# Reading a nanobody interface, one mutation at a time

The surface covered here is mostly the face of a β-sheet, rich in valine and aromatic side chains. Charged residues sit among them, and a loop and helix near the target's N-terminus form one edge. The target is a SnoaL-like domain-containing protein from Hyphomicrobiales; the binder is a nanobody, a single antibody domain that makes contact mainly through three loops, CDR1, CDR2 and CDR3. All structures and binding effects described here are computed, not measured.

Target sequence: MSGLLRSRDPSIVDELWSDGFRLVGSEVGEMATSREQLVALFRKLFTRTVRYAFDFPIVEVDVDGNVAWLFAEGALLADDGEKSERLPYRLTAVFTFADERWRWRLFSGAEPAPSLEAP

Starting nanobody: QVQLVESGGGLVQAGGSLRLSCAASGSILNVLFMGWYRQAPGKQRELVAAITKLDGTHYADSVKGRFTISRDNAKNTVYLQMNSLKPGDTAVYYCNLFRLIELLPNQYWGQGTQVTVSS

Structure prediction before any mutation:
């Protein structure tokens, strides 16, 4: 589970951010391409009454040289203190290896859309 | 809270073979892949071979057909069988373990084992 997200810990920015990192979230306009944008994104998220976490039982990973990537399928968990919901969620992530460390390079999250044939 | 111990390095003549072992101990959860890296003096650490949690394997071009990575889940141990060794394979070989804990990179390195291939 994503403990820093669930606990609303602002140090999550430092765990994710390095130069060239990009976050693309599932909501309209949810994108961070600078450290300042990532801070603003989490500040806004942490003001909501809902706490979020992820559950990814399905993860496929591969690695080639200094790049690793994964595809994860599971759920976004949304908890408002009374009710917990599981929303379908897909994650594509890329990590890069530099300075003897693997770091986040891309977070791209999406909720599967319903059929486009709705009125 | 994960420890990696490499063994099996040493001095060998060109054309010879060595088998490296990397034993993992501690809390071994959510491992995405383990791999062998090598670093020669004055060079960057480079991926040699990796094995994913679903037994997918990857090899650097310079070792394909000569090196084989394998895993023994009962012993939490990853092996690198190195055949037809060349002087250019001389390096310190490091075991790496990469996992995600709550979507945060969590990685460990062994202390390394020296492989020296004499001509």
């Amino acid at each position: 589970m994503s403990g820093l997200l669930r606990s609303r810990d602002p140090s999550i920015v430092d765990e994710l951010w390095s130069d060239g990192f990009r976050l693309v979230g599932s909501e309209v306009g949810e994108m961070a391409t600078s450290r300042e944008q990532l801070v603003a994104l989490f500040r806004k998220l942490f003001t909501r009454t809902v706490r979020y976490a992820f559950d990814f039982p399905i993860v496929e990973v591969d690695v080639d040289g200094n790049v690793a990537w994964l595809f994860a399928e599971g759920a976004l968990l949304a908890d408002d203190g009374e009710k917990s919901e599981r929303l379908p969620y897909r994650l594509t992530a890329v990590f890069t290896f530099a300075d003897e460390r693997w770091r986040w390079r891309l977070f791209s999250g999406a909720e599967p859309a319903p059929s486009l044939e709705a009125p | 809270q994960v420890q990696l111990v490499e063994s099996g390095g040493g001095l060998v003549q060109a054309g010879g073979s060595l088998r490296l072992s990397c034993a993992a101990s501690g809390s071994i959860l959510n491992v995405l892949f383990m791999g062998w890296y090598r670093q020669a003096p004055g060079k960057q650490r480079e991926l040699v071979a990796a094995i994913t949690k679903l037994d997918g394997t990857h090899y650097a071009d310079s070792v394909k057909g000569r090196f084989t990575i394998s895993r023994d889940n009962a012993k939490n141990t990853v092996y690198l069988q190195m055949n037809s060794l060349k002087p250019g394979d001389t390096a310190v070989y490091y075991c790496n373990l990469f996992r995600l804990i709550e979507l945060l990179p969590n990685q460990y390195w062994g202390q390394g084992t020296q492989v020296t291939v004499s001509s």

Numbering runs sequentially along each chain. In the starting model, the binder's CDR1 and CDR2 lie over the target's valine strand, V59 to V63. CDR3 reaches F95, W102 and W104, then extends to the N-terminal edge at M1, G3, L4 and E15. Framework residue R45 forms a salt bridge with the target's E100.

Each round mutates the parent, the best design so far. A mutation is carried forward only if the prediction improves.

## Round 1: L104P and Q107D

Both positions are in CDR3. In the parent, L104 rests against the target's L4 and E15, while Q107 contacts R101 and W102 and its side chain H-bonds to W102's backbone. L104P brings in a rigid ring; Q107D brings in a shorter, negatively charged side chain.

Predicted affinity falls sharply, and both mutations are dropped. The model no longer places the complex with confidence, so there are no new contacts to interpret. Proline's limits on the backbone may disturb the loop, but the pair can't be separated.

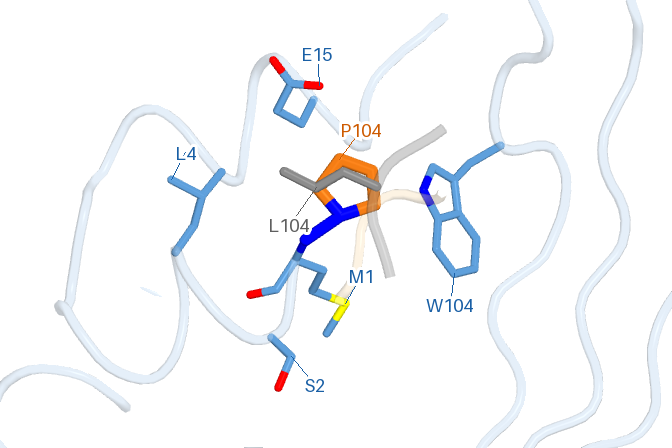
The L104P mutation, with the old side chain in gray, the new one in orange and target residues M1, S2, L4, E15 and W104 in blue. These views use one predicted model apiece and draw its polar contacts as dashes; the text goes by what most predictions agree on, which may be fewer bonds.

## Round 2: L100W and E102I

These CDR3 mutations swap a leucine for a much larger aromatic, and an acid for a branched hydrophobic. L100 sits on the target's F95. E102 touches S2 and G3, with a side-chain H-bond to G3's backbone and a backbone-to-backbone H-bond to M1.

The predicted effect is strongly negative, and the parent stays. Again the model finds no reliable placement. Tryptophan's bulk may be hard to fit at 100, though E102I could contribute just as much.

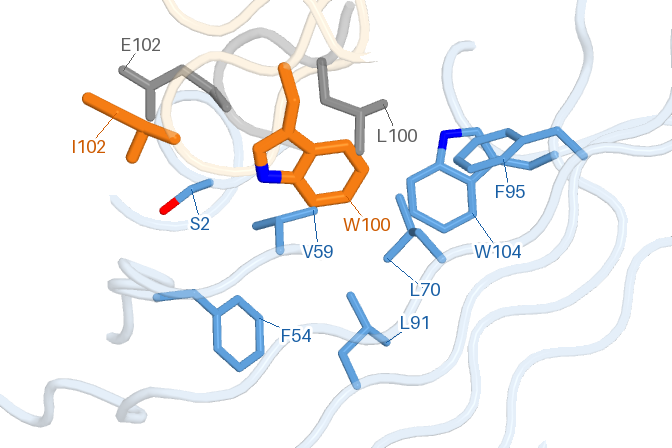
The L100W and E102I mutations beside target residues S2, F54, V59, L70, L91, F95 and W104.

## Round 3: L103F and P105Y

Two more CDR3 residues become aromatic. L103 fills a hydrophobic spot formed by the target's F54, F56 and L91, and its backbone H-bonds to W104. P105 lies against F95 and W104.

Predicted binding is weaker, so neither mutation is kept. F103 now reaches L5, I12, L16, F42, F54 and F107, and Y105 gains H-bonds to E15, R101 and W102. Yet L100 loses F95, and E102 loses M1 and S2. Perhaps the larger side chains displace their neighbors, costing more than the new contacts return.

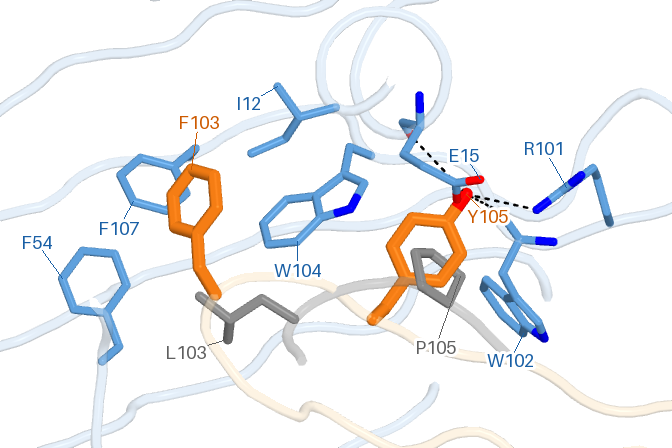
The L103F and P105Y mutations with target residues I12, E15, F54, R101, W102, W104 and F107.

## Round 4: E102L

This single mutation replaces the acid at CDR3 position 102 with a hydrophobic side chain of moderate size. As before, E102 contacts S2 and G3 and H-bonds to the backbones of M1 and G3.

The modelled interaction is essentially unchanged, so the parent stays. L102 keeps the backbone H-bond to M1 and adds one to S2, but loses the side-chain H-bond to G3; nearby, P105 lets go of F95. These gains and losses may roughly cancel, which suggests that the glutamate is not essential here.

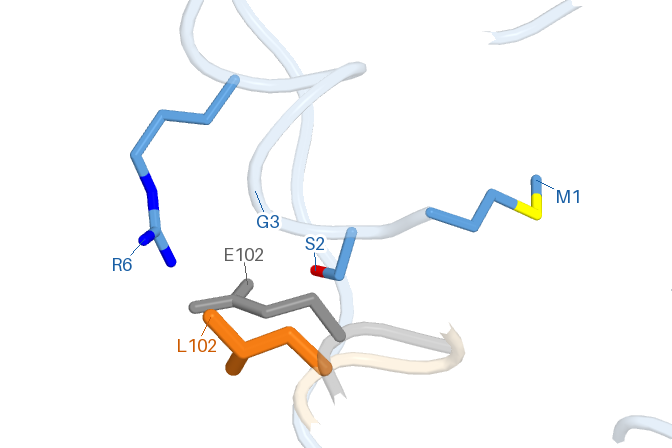
The E102L mutation near target residues M1, S2, G3 and R6.

## Round 5: T52F and K53Y

Now CDR2, over the valine strand. T52 packs against the target's V61, while K53 only grazes V59. Both become aromatic.

Predicted affinity drops, and the parent is retained. F52 spreads across V61, D62 and V63, but Y53 makes no lasting contact with the target, and CDR1's F33 loses A68. One reading is that the bulk in CDR2 shifts neighboring residues; the contacts do not show which mutation is responsible.

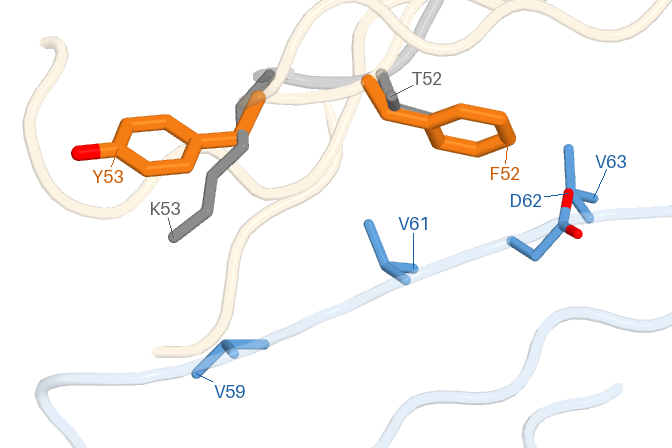
The T52F and K53Y mutations over target residues V59, V61, D62 and V63.

## Round 6: F98V and E102F

In CDR3, F98 stacks its hydrophobic bulk on the target's F95 and W102, while E102 holds the N-terminal edge through S2, G3 and M1. F98V removes an aromatic ring; E102F adds one.

The computed binding is far weaker, and both mutations are discarded. The model offers no trustworthy placement for either residue. Losing the ring at 98 plausibly weakens the aromatic cluster, but E102F changes at the same time, so the blame stays shared.

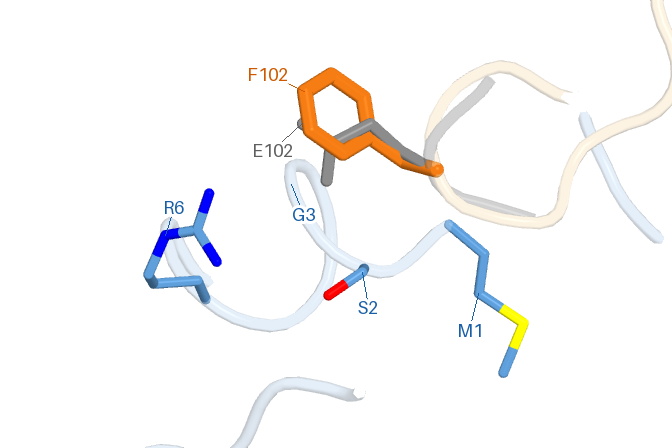
The E102F mutation at the edge formed by target residues M1, S2, G3 and R6.

## Round 7: N96R

N96 stands at the start of CDR3, only brushing the target's W102. This mutation, made alone, gives it a long, positively charged side chain.

Predicted affinity falls steeply, and N96 remains. R96 does gain a contact with F97, while F33 loses A68. Because nothing else was mutated, the penalty belongs to this mutation. A likely reason is that a full charge is poorly suited to a place lined by aromatic side chains.

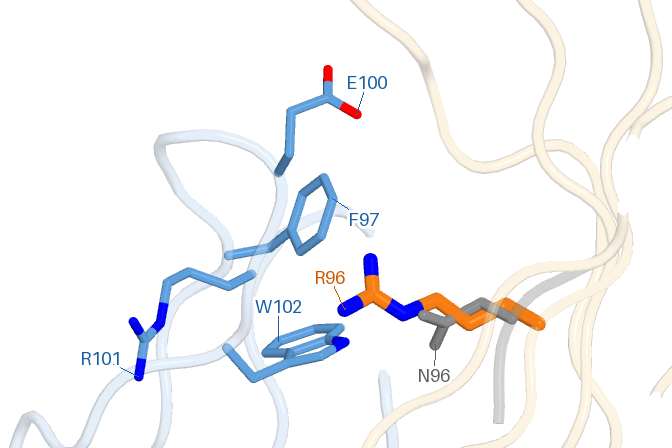
The N96R mutation with target residues F97, E100, R101 and W102.

## Round 8: E102D and Q107N

Both CDR3 side chains are shortened by one carbon while keeping their chemical character: acid stays acid, amide stays amide. E102 H-bonds to M1 and G3; Q107 packs on R101 and W102 and H-bonds to W102's backbone.

The predicted effect is positive, and both mutations enter the parent. N107 preserves all of Q107's contacts. D102 still touches G3, though its listed H-bonds disappear. Elsewhere, L32 gains L70 and A50 gains V63, while P105 loses F95. The shorter side chains may let the binder settle more closely, but the pair shares the credit.

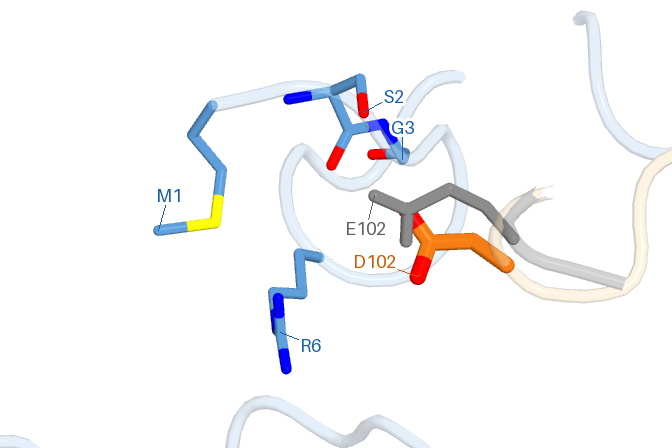
The E102D mutation beside target residues M1, S2, G3 and R6.

## Round 9: L54N

L54, in CDR2, barely meets the target's V59 and E60. The mutation exchanges this hydrophobic side chain for a polar amide.

Predicted binding is stronger, and N54 joins the parent. Its side chain H-bonds to the backbones of V59 and V61, while neighboring K53 now packs against both valines. As a lone mutation, L54N earns the credit itself. The amide probably helps by bonding to the strand's polar backbone, something leucine's side chain cannot do.

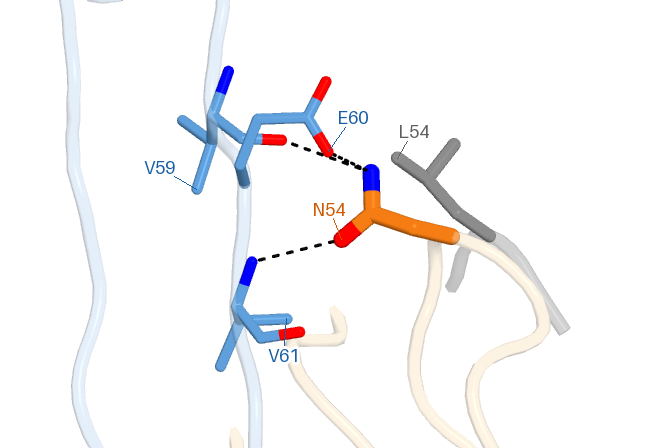
The L54N mutation along target residues V59, E60 and V61.

## Round 10: N96M and L104V

Position 96 returns, this time with a flexible, uncharged, hydrophobic side chain in place of the asparagine that grazes W102. At the far end of CDR3, L104 is trimmed to valine; it has been resting on L4 and E15.

The modelled interaction gets stronger, and both mutations are carried forward. M96 packs properly on W102, V104 keeps both of its predecessor's contacts, and P105 gains E15. Methionine's hydrophobic reach seems a good match for tryptophan, although L104V may also contribute.

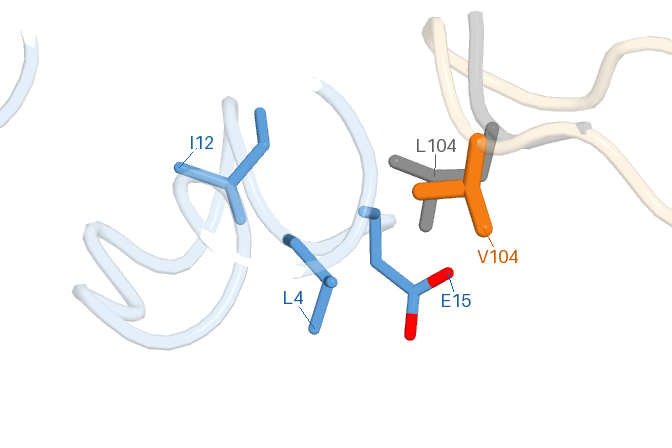
The L104V mutation with target residues L4, I12 and E15.

## Round 11: F33Y and P105F

In the parent, CDR1's F33 packs on V63, A68 and W102, and CDR3's P105 touches E15 and W104. F33Y adds one hydroxyl; P105F adds a large aromatic ring.

Predicted affinity declines markedly, and the parent stands. F105 gathers F95, W102, R103 and W104 but gives up E15. Y33 loses A68, and L32, L47 and A50 each lose a target contact too. A polar hydroxyl may sit badly in the hydrophobic site around 33, but P105F is an equally possible culprit.

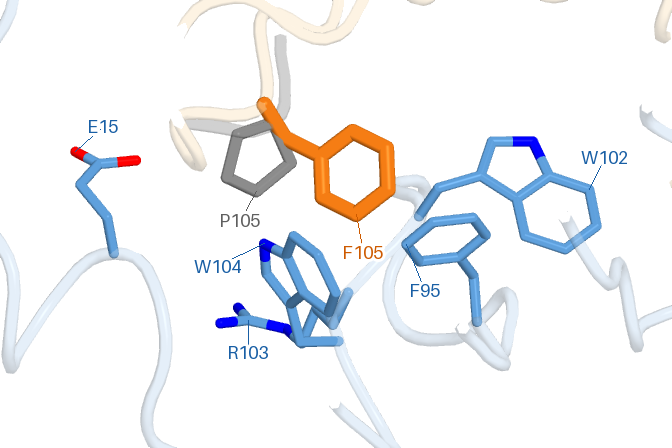
The P105F mutation among target residues E15, F95, W102, R103 and W104.

## Round 12: F98W and P105E

F98 still lies on F95 and W102, with P105 on E15 and W104. One mutation enlarges the aromatic side chain; the other introduces a negative charge.

The prediction is much poorer, so neither is adopted. On paper the new contacts look attractive: W98 adds A68, and E105 forms salt bridges with R101 and R103. But L32 loses V61, and F33 loses V63 and A68. The larger ring at 98 may push CDR1 off its site, and the salt bridges evidently do not compensate.

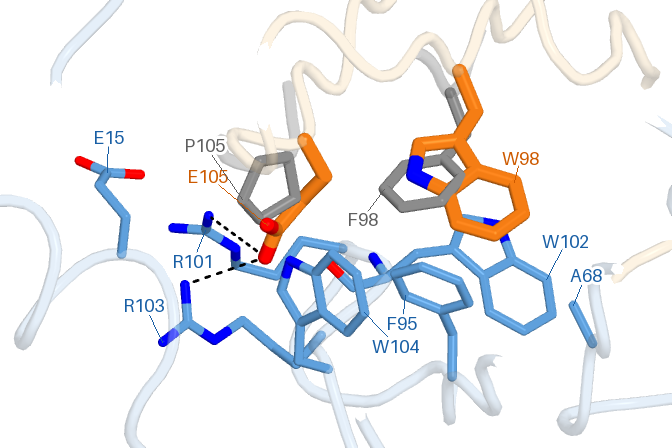
The F98W and P105E mutations near target residues E15, A68, F95, R101, W102, R103 and W104.

## Round 13: L32Q and N107E

L32, in CDR1, packs on the target's V61 and L70. N107, in CDR3, contacts R101 and W102 and H-bonds to W102's backbone. The mutations make the first polar and the second negatively charged.

Predicted binding weakens, and both are set aside. E107 keeps the old contacts and adds a salt bridge to R101, yet Q32 loses L70, F33 loses A68 and Y37 loses its H-bond to W102. A polar side chain at 32 probably suits this hydrophobic patch less well, though the two effects remain entangled.

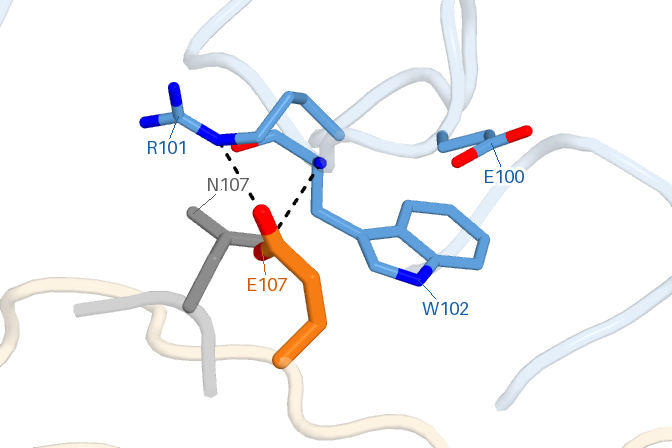
The N107E mutation with target residues E100, R101 and W102.

## Round 14: L29F and K53N

L29, in CDR1, has no stable contact with the target. K53, in CDR2, packs on V59 and V61. They become phenylalanine and asparagine.

The predicted effect is close to neutral, and the parent is unchanged. F29 remains without a target contact. N53 H-bonds to V59's backbone, but N54 loses its own H-bond there. It looks like one amide replacing another at the same site, with little net gain.

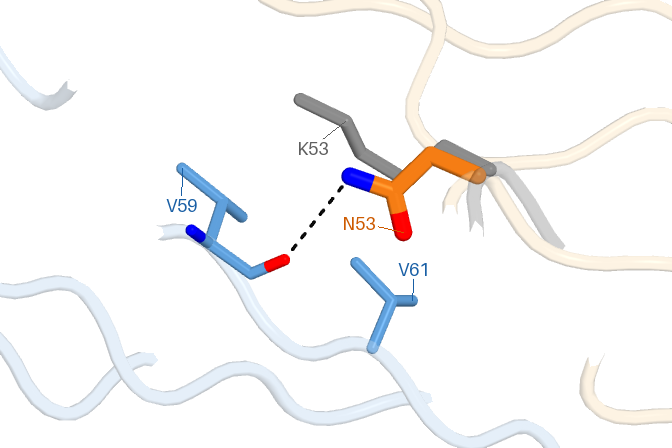
The K53N mutation beside target residues V59 and V61.

## Round 15: F33I and V104K

F33 packs on V63, A68 and W102; V104 touches L4 and E15. F33I swaps an aromatic for a smaller hydrophobic, and V104K adds a positive charge close to the target's acidic E15.

Predicted affinity barely moves, so the parent holds. I33 covers V61, V63 and W102, and K104 keeps E15 but not L4. T52 gains contacts, while Y37 and R45 each lose one. Isoleucine's hydrophobic character may be enough at 33, unless the two mutations hide opposing effects.

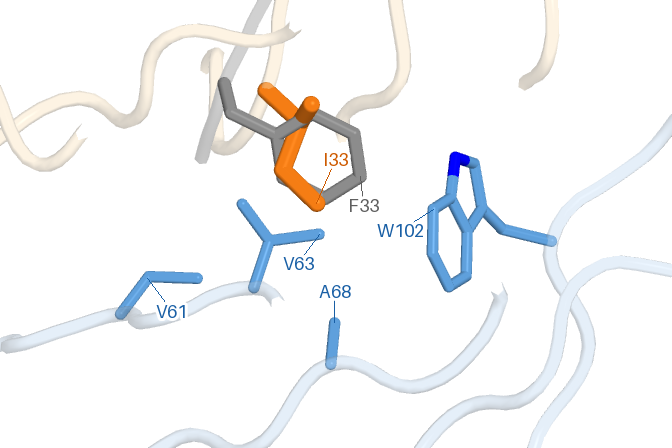
The F33I mutation with target residues V61, V63, A68 and W102.

## Round 16: L32E and P105Q

L32 again begins on V61 and L70, and P105 on E15 and W104. Both become polar, and L32E also carries a negative charge.

The predicted interaction is far weaker, and neither mutation survives. E32 keeps V61 but loses L70. Q105 forms H-bonds with E15 and W102, while N107 loses R101 and W109 loses E100. Placing a charge against a hydrophobic patch is a plausible cost, though P105Q may share it.

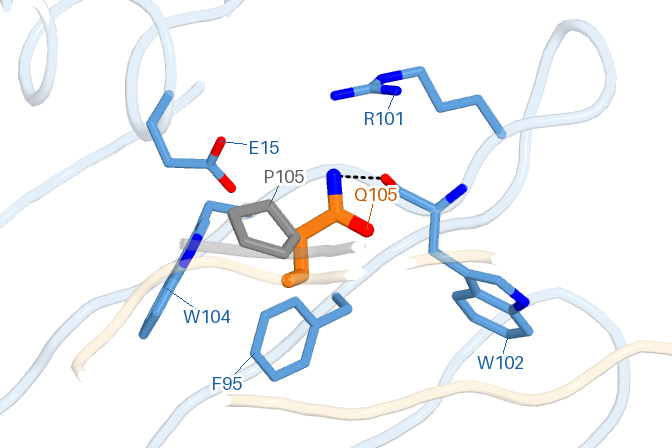
The P105Q mutation among target residues E15, F95, R101, W102 and W104.

## Round 17: F33Y and F98K

Both mutations strike the hydrophobic center: F33 on V63, A68 and W102, and F98 on F95 and W102. F33Y adds a hydroxyl, whereas F98K replaces a ring with a charged chain.

Predicted affinity collapses, and the parent stays. No confident placement of the complex emerges. Lysine offers no aromatic surface to F95 and W102, which may explain much of the loss, but F33Y cannot be excluded.

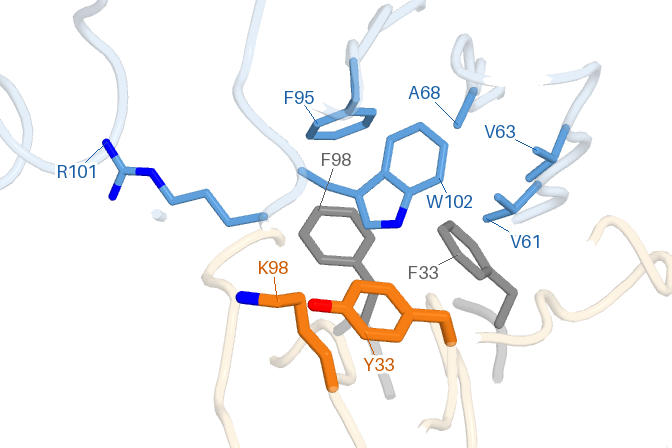
The F33Y and F98K mutations with target residues V61, V63, A68, F95, R101 and W102.

## The best design and what this target wants

The best design overall is the parent set in round 10, carrying L54N, N96M, E102D, L104V and Q107N. Its predicted affinity is far higher than the starting design's, and its interface is modelled with confidence.

Final nanobody: QVQLVESGGGLVQAGGSLRLSCAASGSILNVLFMGWYRQAPGKQRELVAAITKNDGTHYADSVKGRFTISRDNAKNTVYLQMNSLKPGDTAVYYCMLFRLIDLVPNNYWGQGTQVTVSS

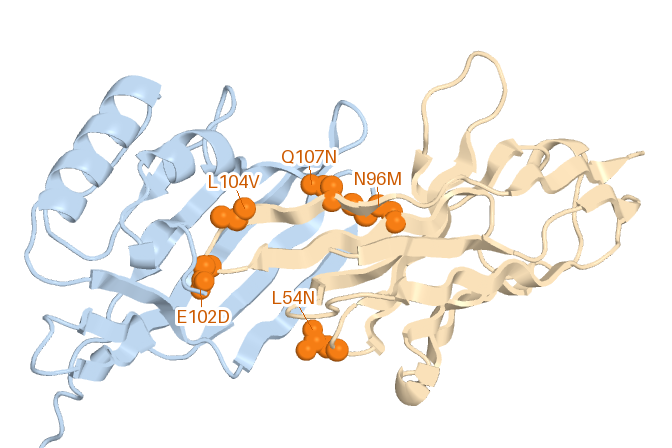
The whole final complex, with the target in pale blue, the binder in pale orange and the side chains that differ from the start as orange spheres.

The predictions favor a hydrophobic center with polar contacts around it. On the binder, F98 faces the target's F95 and W102; valine, tryptophan and lysine all accompany large losses there, so phenylalanine is the safe choice, although each came with a partner. Position 33 appears to want a hydrophobic side chain: isoleucine is tolerated, while both rounds with tyrosine fare badly. At 32, leucine suits V61 and L70 better than the polar or charged replacements seem to.

Position 96 gives a clearer lesson: arginine alone is harmful, whereas methionine belongs to an improved pair. Over the valine strand, asparagine at 54 is the best-supported choice, since it helps on its own by reaching the backbone. Bulky aromatics at 52 and 53 are best avoided, at least together.

Toward the N-terminal edge, a compact side chain works well: aspartate at 102 and valine at 104 both sit in improved designs, though neither was tested alone. P105 is best left in place, as all four replacements accompany weaker predictions. At 107, a neutral amide that H-bonds to W102's backbone looks preferable to an acid, even one that gains a salt bridge. New contacts, then, are worth having only when the neighboring ones survive.